Biochemist: The target is a RimJ/RimL family protein N-acetyltransferase from Bacteroidales.

Target sequence: MEDRVYLRAFEVDDYILINRWRRDPEIIKYLAGNVFFVSSEREKKSVENKIFDDSVNLYLGICEKNTNKLIGYTNINNIDLRNAKAEWAGTFIGDKDFAGQGYGREASILMLSFLFSQYPIHKCYGRCLEEHPTTAKLFISLGFTQDGVLRDDVFKNGEFKNVLMFSILRDEVNGQF

Starting minibinder: RRRFELLELESPSGRRIQFVLPFFDGRPSPESLELARRIAEFVRERYANDPDSPFRLVAIFPR

Computed backbone of the complex, before any changes:
């Protein structure tokens, strides 16, 4: 498989594209987080907060290598060095010209490889909506194991939805990538 | 086993910008050097008006 992307930190002006992507109805239906009443100013502030966050999070933009175009992002939340674990908050391809073509999987491999190389993490875990089988398949293709189901864990479109929990351990990453 | 290289650029005042690159065969491979060159040029253009420019390549680390 050709390696077509690289990762970098956010810059403030990235908010323009991120805001555009997160306003797209076709993309919003797969997002579990807050999508209501997110103004351009709120998105700019959110990106600024991520740029200056030097605590327990890692927020990276996904760029296509030939054009340097920002096409998405991938984030690690809550790096917990005490318990040697971190939550992968997912990979998002916002540019429609790049959606559904494996770019997200390539970026995910880079992020996970970086995380386990540069942090003393034993476990990386993630969540996805049960109704989104494509996301669960991505976790499985990357070598994650399903740890369980959180019943009625989120409220979306007037219904309570189950959330699947996935994780991958350090020795499993070394065997996968 | 590792599927990335770490690229680092530095400004005159010591600010750092880091990039996680895919690992290409060899160290550094021709592909890694070309990608690093493209990124460095993009950064130079993006920060052309920054008083703390130019950012210069200081490292590529296979991981």
């Amino acid at each position: 498989m050709e390696d077509r992307v690289y990762l970098r930190a956010f810059e403030v002006d990235d908010y323009i594209l991120i805001n555009r992507w997160r306003r797209d109805p076709e993309i919003i239906k797969y997002l579990a987080g807050n999508v209501f009443f997110v103004s351009s100013e709120r998105e700019k502030k959110s990106v600024e907060n991520k740029i200056f966050d030097d605590s327990v999070n890692l927020y990276l933009g996904i760029c296509e290598k030939n054009t340097n175009k920002l096409i998405g992002y991938t984030n690690i939340n809550n790096i917990d060095l005490r318990n040697a674990k971190a939550e992968w908050a997912g990979t998002f391809i916002g540019d429609k010209d790049f959606a559904g073509q494996g770019y997200g999987r390539e970026a995910s491999i880079l992020m996970l490889s970086f995380l386990f190389s540069q942090y003393p993490i034993h476990k990386c875990y993630g969540r996805c909506l049960e109704e989104h089988p494509t996301t669960a398949k991505l976790f499985i293709s990357l070598g994650f194991t399903q740890d369980g189901v959180l019943r009625d864990d989120v409220f979306k479109n007037g219904e309570f939805k189950n959330v699947l929990m996935f994780s991958i351990l350090r020795d499993e990453v070394n065997g996968q990538f | 086993r590792r599927r990335f290289e770490l690229l680092e650029l530095e400004s005159p005042s010591g600010r750092r910008i880091q990039f996680v690159l895919p690992f290409f065969d060899g160290r550094p491979s021709p592909e890694s050097l070309e990608l690093a060159r493209r990124i460095a040029e993009f950064v130079r253009e993006r920060y052309a008006n920054d008083p703390d420019s130019p950012f210069r390549l200081v490292a590529i680390f296979p991981r």

Structural biologist: Every structure here, and every gain, loss or tie in binding, is computed rather than measured.

Biochemist: Can I order I17K with V20I without losing binding?

Structural biologist: Yes, predicted binding improves, so both stay. On the binder's second strand, Ile17 has no steady contact, whereas Lys17 forms a salt bridge with target Glu11, which binder Arg46 gives up. Ile20, like valine, makes a backbone hydrogen bond to target Leu7 and packs against Leu7 and Phe114. Either substitution could be responsible.

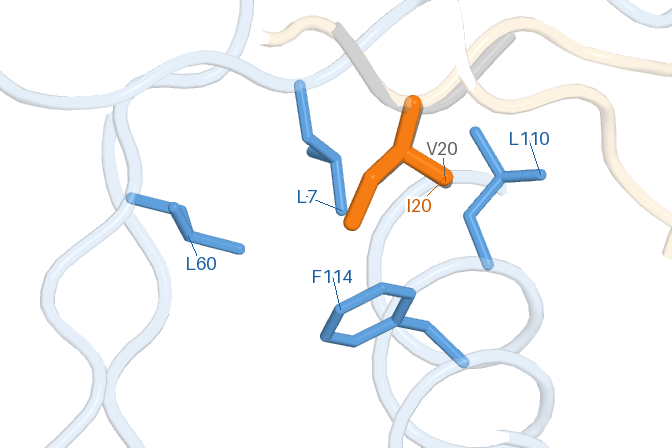
V20I near target Leu7, Leu60, Leu110 and Phe114, with the old side chain gray, the new one orange and target residues blue. Throughout, dashed lines are the polar contacts of just the one model drawn; the text follows the consensus of the predictions, so the two can differ.

Biochemist: Do F19E, F24H and R38Q compromise recognition?

Structural biologist: Yes, predicted recognition falls sharply, with no reliable binding pose. In the best design so far, Phe19 on the second strand lies against target Tyr6 and Arg8, loop residue Phe24 touches target Asp3, and helix residue Arg38 hydrogen-bonds to the target's Lys65 backbone. Losing ring 19 may be costly, but it isn't tested alone.

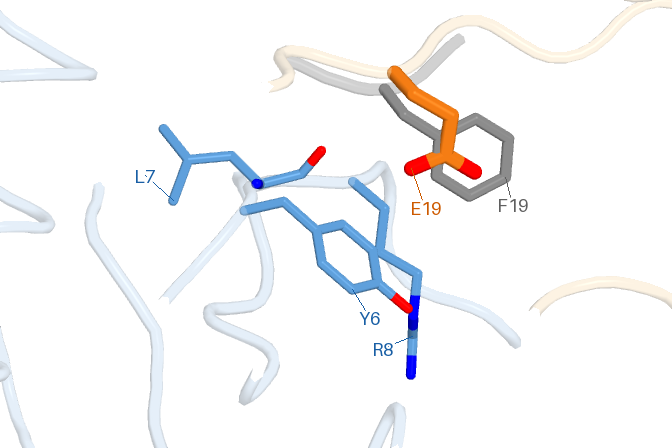
F19E beside target Tyr6, Leu7 and Arg8.

Biochemist: Does the L21I, F42H, R63Q mutant bind more tightly or more loosely?

Structural biologist: More tightly, by prediction, and it becomes the best design so far. Strand residue 21 still contacts target Tyr6, and helix residue 42 still contacts target Asn68, though binder Pro22 leaves Tyr6. At the binder's C-terminus, Arg63 only grazes target Ser117, while Gln63 hydrogen-bonds to target Gln118. That amide pairing plausibly contributes.

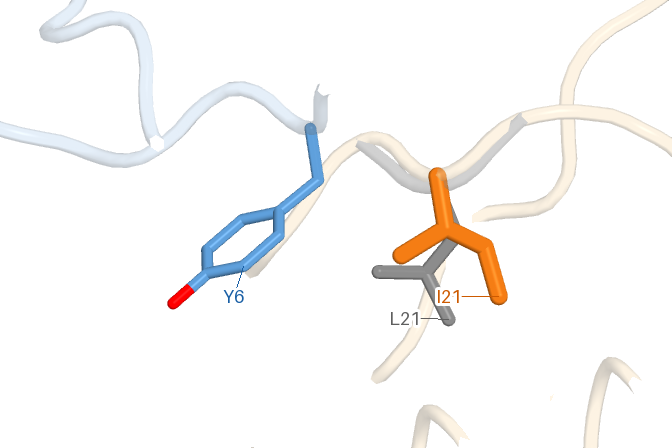
L21I beside target Tyr6.

Biochemist: Can I safely order K17L, I21L and H42F?

Structural biologist: No, binding is expected to drop steeply. Positions 21 and 42 revert to earlier residues and keep their partners, target Tyr6 and Asn68. Leu17, being uncharged, cannot keep the salt bridge to target Glu11 and hardly reaches it. I suspect that loss, though the reversions may add to it.

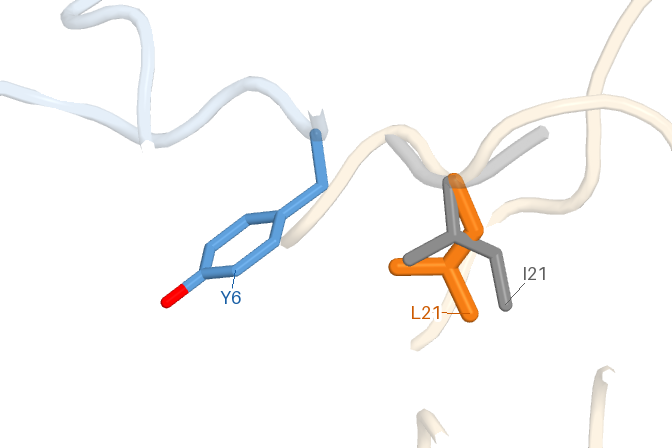
I21L beside target Tyr6.

Biochemist: Do L6M and F19N compromise recognition?

Structural biologist: Yes, severely: the prediction finds no dependable pose. Leu6, on the binder's first strand, normally packs against target Phe114. Methionine is still hydrophobic, whereas asparagine offers little of Phe19's broad surface to target Tyr6 and Arg8, making it the likelier culprit.

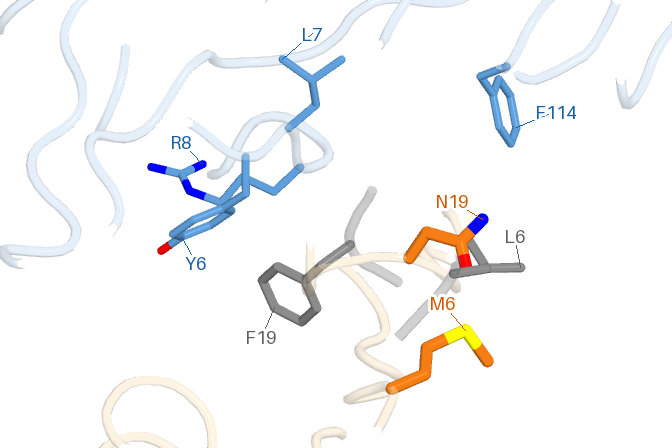
F19N and L6M overlaid on the earlier pose, near target Tyr6, Leu7, Arg8 and Phe114.

Biochemist: Is binding tighter or looser with F24H, L35Q and Q63L?

Structural biologist: Neither; predicted binding is about the same, so we keep the best design so far. His24 retains little of phenylalanine's contact with target Asp3, and binder Pro22 leaves target Val5. In the helix, Gln35 trades packing on target Tyr6 and Lys65 for a hydrogen bond to the Lys65 backbone. Leu63 does the opposite, packing against target Gln118 instead of hydrogen-bonding. These positions seem flexible, unless the effects cancel.

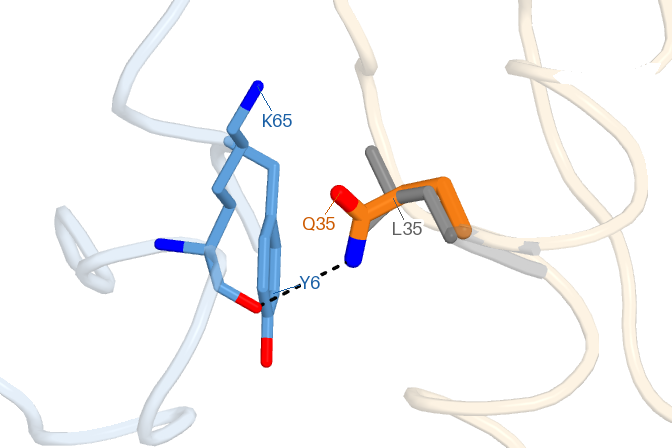
L35Q beside target Tyr6 and Lys65.

Biochemist: Can I order F4L with Q18M and keep binding?

Structural biologist: No, predicted binding plummets, and no convincing pose remains. Phe4, on the first strand, rests on the target helix at Ser113, Phe114 and Ser117, and leucine may cover that patch poorly. Gln18, on the second strand, only brushes target Leu7, Arg8 and Ala9, though its replacement could matter too.

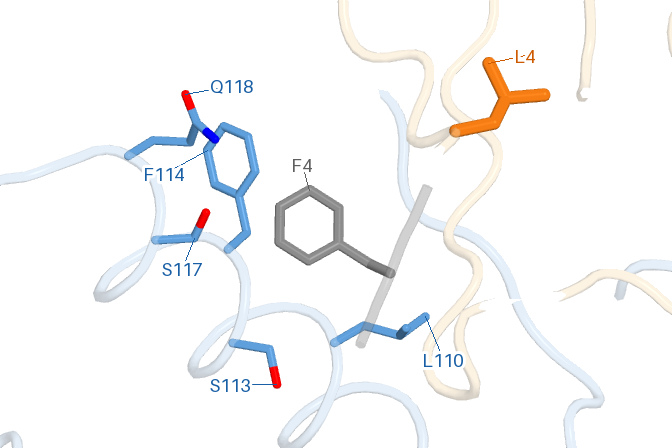
F4L overlaid on the earlier pose, near target Leu110, Ser113, Phe114, Ser117 and Gln118.

Biochemist: Does recognition suffer with R2G and Q18V?

Structural biologist: Yes, heavily in the model, which cannot place the binder with confidence. Arg2, in the N-terminal loop, contacts target Met1 and forms a salt bridge with target Asp3. Glycine removes that side chain and frees the backbone, probably a greater loss than Gln18's faint contacts.

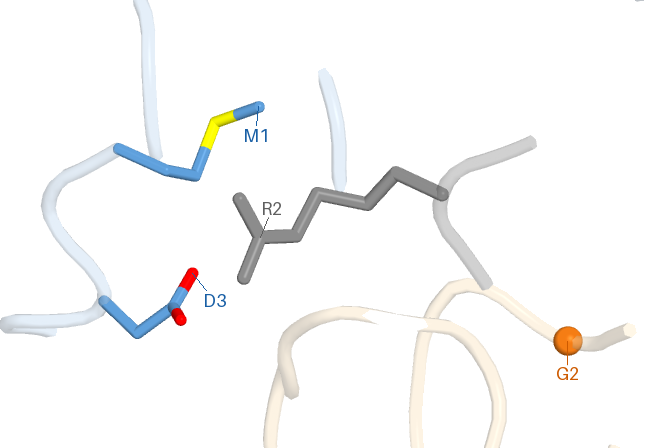
R2G overlaid on the earlier pose, near target Met1 and Asp3.

Biochemist: Do R1E and P22A tighten or loosen binding?

Structural biologist: They are predicted to loosen it greatly, leaving no trustworthy pose. Binder Arg1 scarcely touches target Phe177, while Pro22, on the second strand, packs against target Asp3 and Val5. Alanine may sacrifice useful rigidity, or glutamate may be unwelcome near the acidic target Asp3; I can't separate the two.

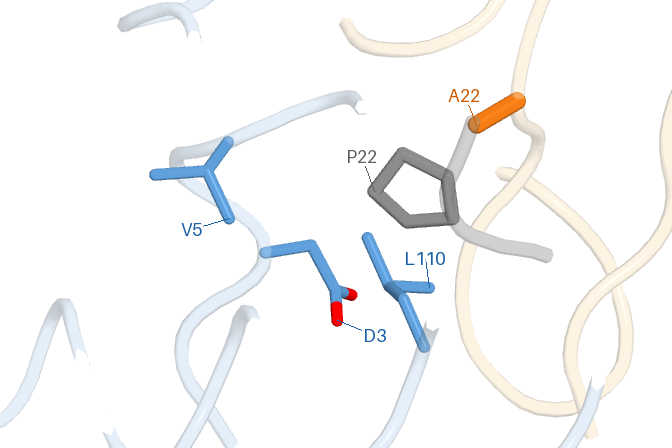
P22A overlaid on the earlier pose, near target Asp3, Val5 and Leu110.

Biochemist: Can I order R1M with R38N without worrying about binding?

Structural biologist: Yes, computed binding improves, and both carry forward. Unlike arginine, binder Met1 settles against target Ser113, Phe116, Ser117 and Val173, a partly hydrophobic patch, and makes backbone hydrogen bonds to target Asn174 and Phe177. Binder Arg2 gains backbone hydrogen bonds to Ser113 and Phe177. In the helix, Arg38's packing on target Asn66 gives way to Asn38's hydrogen bonds with target Asn68 and the Lys65 and Asn66 backbone. Both sites may contribute.

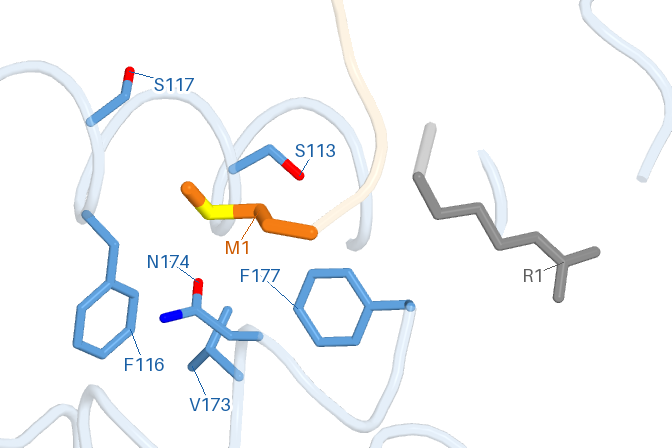
R1M, with the old binder overlaid on the new pose, near target Ser113, Phe116, Ser117, Val173, Asn174 and Phe177.

Biochemist: Do E8T, Q18V and F61E compromise recognition?

Structural biologist: No, predicted recognition improves, giving a new best design so far. Strand positions 8 and 61 have no steady target contact before or after, and Val18 only skims target Leu7 and Arg8, so their contacts don't explain it. Binder Arg2 does regain its salt bridge with target Asp3. Tolerance of Q18V here also points toward R2G in the earlier loss.

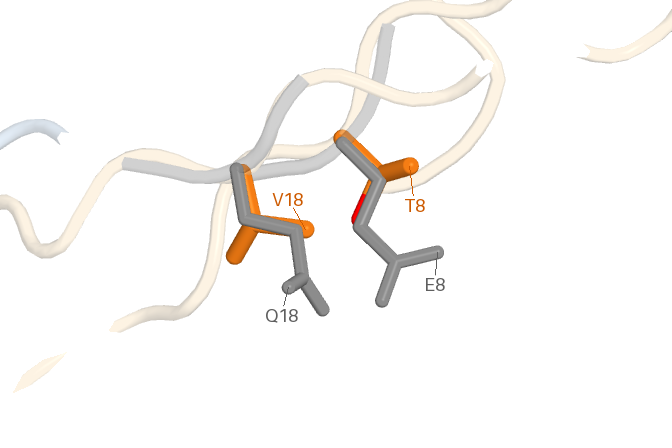
Q18V and E8T, with no target residue close enough to draw.

Biochemist: Does the F19Y, S53A mutant bind more tightly or more loosely?

Structural biologist: Neither; it is modelled to bind about as well and isn't adopted. Tyr19 keeps an aromatic ring against target Tyr6 and Arg8. Binder loop position 53 has no steady contact as serine or alanine.

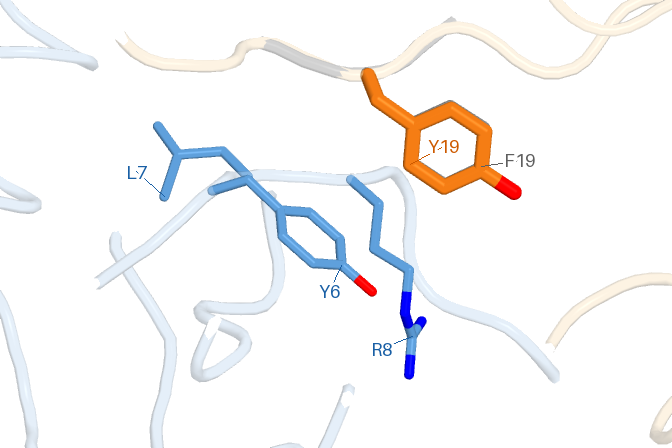
F19Y beside target Tyr6, Leu7 and Arg8.

Biochemist: Could I order M1R, F19M and P22Y without losing binding?

Structural biologist: No, a large drop is predicted, with no credible pose. Binder position 1 becomes charged where methionine met target Phe116 and Val173, position 19 loses its ring against target Tyr6 and Arg8, and bulky tyrosine replaces the proline beside target Asp3. Any of these could be responsible.

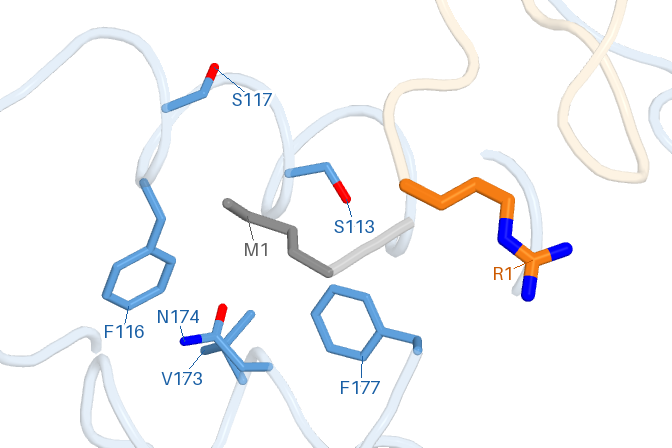
M1R overlaid on the earlier pose, near target Ser113, Phe116, Ser117, Val173, Asn174 and Phe177.

Biochemist: Do L6F, F19W and Y47W compromise recognition?

Structural biologist: No, predicted recognition is essentially unaffected, and the best design so far stands. Trp19 keeps target Tyr6 and Arg8, again suggesting that a ring is what counts. Phe6 keeps target Phe114 and adds Gln118, while binder Phe4 loses target Ser117. In the helix, Trp47 packs against target Glu11 where tyrosine hydrogen-bonded.

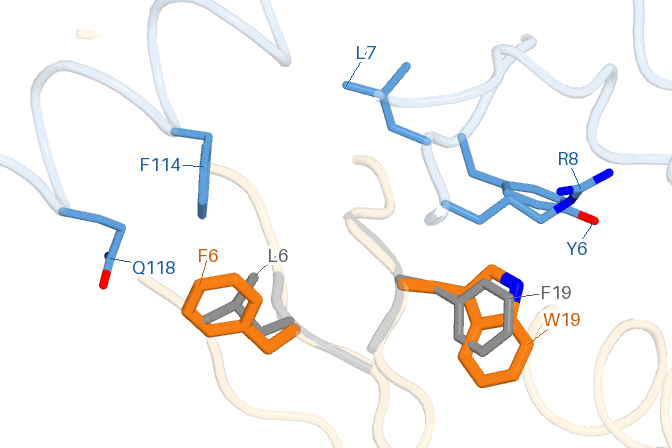
F19W and L6F near target Tyr6, Leu7, Arg8, Phe114 and Gln118.

Biochemist: Tighter or looser with F19Y and A40L?

Structural biologist: About equal in the prediction, so neither is kept. Tyr19 again preserves the packing on target Tyr6 and Arg8, and helix position 40 has no steady contact either way. Binder Arg46 loses its salt bridge with target Asp14, at no evident net cost.

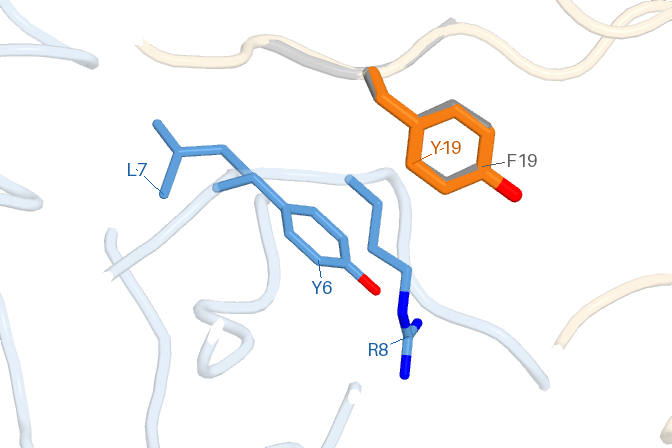
F19Y near target Tyr6, Leu7 and Arg8.

Biochemist: Can I order M1L, I20V and F23R and keep binding?

Structural biologist: No, binding is expected to drop. Leu1 retains methionine's packing and adds target Phe177, but its backbone hydrogen bond moves from target Asn174 to Gln176, and binder Arg2 loses both its packing and its backbone bond with Phe177. The smaller Val20 keeps isoleucine's partners, and loop position 23 loses a faint contact with target Asp3. The shifted N-terminus is one possible cause.

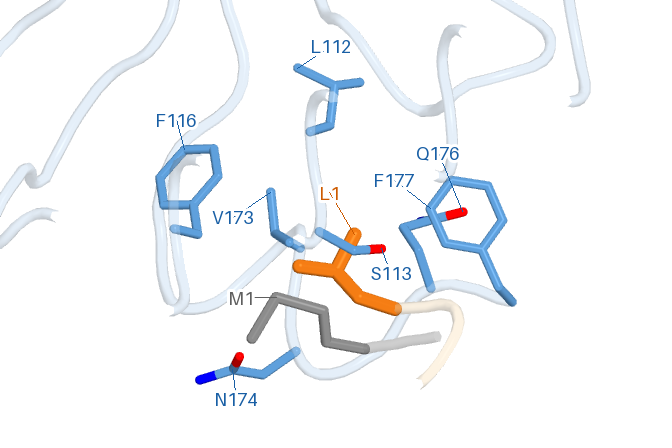
M1L near target Leu112, Ser113, Phe116, Val173, Asn174, Gln176 and Phe177.

Biochemist: Do R2H, N38L and Q63A compromise recognition?

Structural biologist: Yes, predicted recognition is badly compromised. His2 just brushes target Ser113, losing arginine's salt bridge to target Asp3 and its hold on Ile109 and Phe177. Binder Met1 also loses its packing. Leu38 has no side-chain amide and makes only a backbone hydrogen bond to target Asn68, while Ala63 cannot keep the bond to target Gln118. Several anchors weaken together, so the blame may be shared.

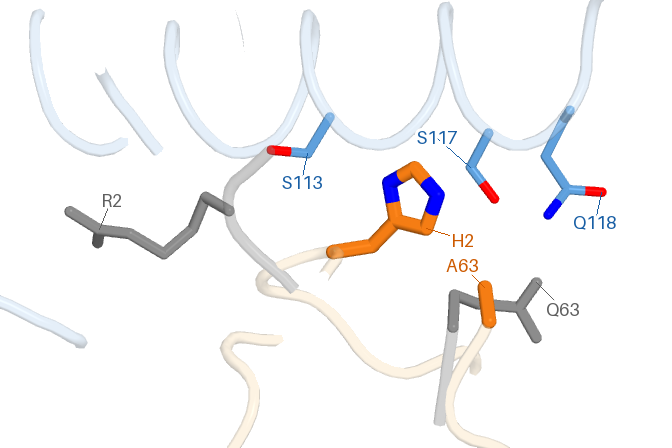
R2H and Q63A, with the old binder overlaid on the new pose, near target Ser113, Ser117 and Gln118.

Biochemist: Do F4Q and I21A make binding tighter or looser?

Structural biologist: Looser, by prediction. Gln4 still packs against target Ser113 and Phe114 and hydrogen-bonds to the Leu110 and Phe114 backbone, but loses Ser117. Ala21 hardly reaches target Tyr6, although binder Pro22 gains target Leu110. The new contacts apparently don't repay the lost hydrophobic bulk.

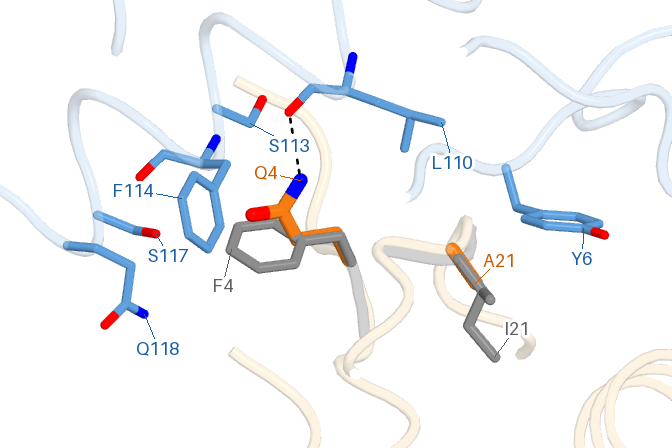
F4Q and I21A near target Tyr6, Leu110, Ser113, Phe114, Ser117 and Gln118.

Biochemist: Which design is best overall?

Structural biologist: The E8T, Q18V, F61E mutant, which inherits I17K, V20I, L21I, F42H, R63Q, R1M and R38N. It is predicted to bind far better than the start, with a confidently modelled interface.

Final sequence: MRRFELLTLESPSGRRKVFIIPFFDGRPSPESLELARNIAEHVRERYANDPDSPFRLVAIEPQ

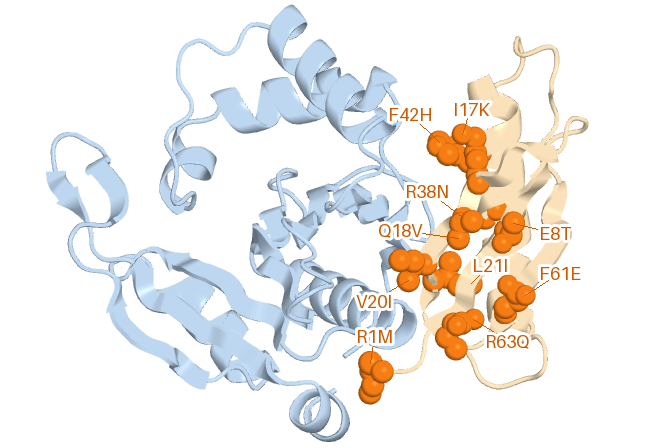
The final complex, with the target pale blue, the binder pale orange and side chains that differ from the start as orange spheres.

Biochemist: What does this target want from a binder?

Structural biologist: Since substitutions always came in groups, individual preferences are inferences. The predictions favor a binder strand paired with target Leu7 through Ile20, with an aromatic residue at 19 against target Tyr6 and Arg8, a branched hydrophobic residue at 21, proline at 22, and Lys17 opposite target Glu11.

At the binder's N-terminus, they favor Met1 against target Phe116 and Val173, Arg2 reaching target Asp3 and Phe177, and Phe4 plus leucine or phenylalanine at 6 covering target Phe114. In the helix, Asn38 suits the target's polar loop from Lys65 to Asn68. Binder positions 24, 35, 40, 47, 53 and 63 appear more forgiving.

The predictions argue against removing the ring at 4 or 19, losing the positive charge at 2 or 17, placing a charge at 1, shrinking 21, or replacing Pro22.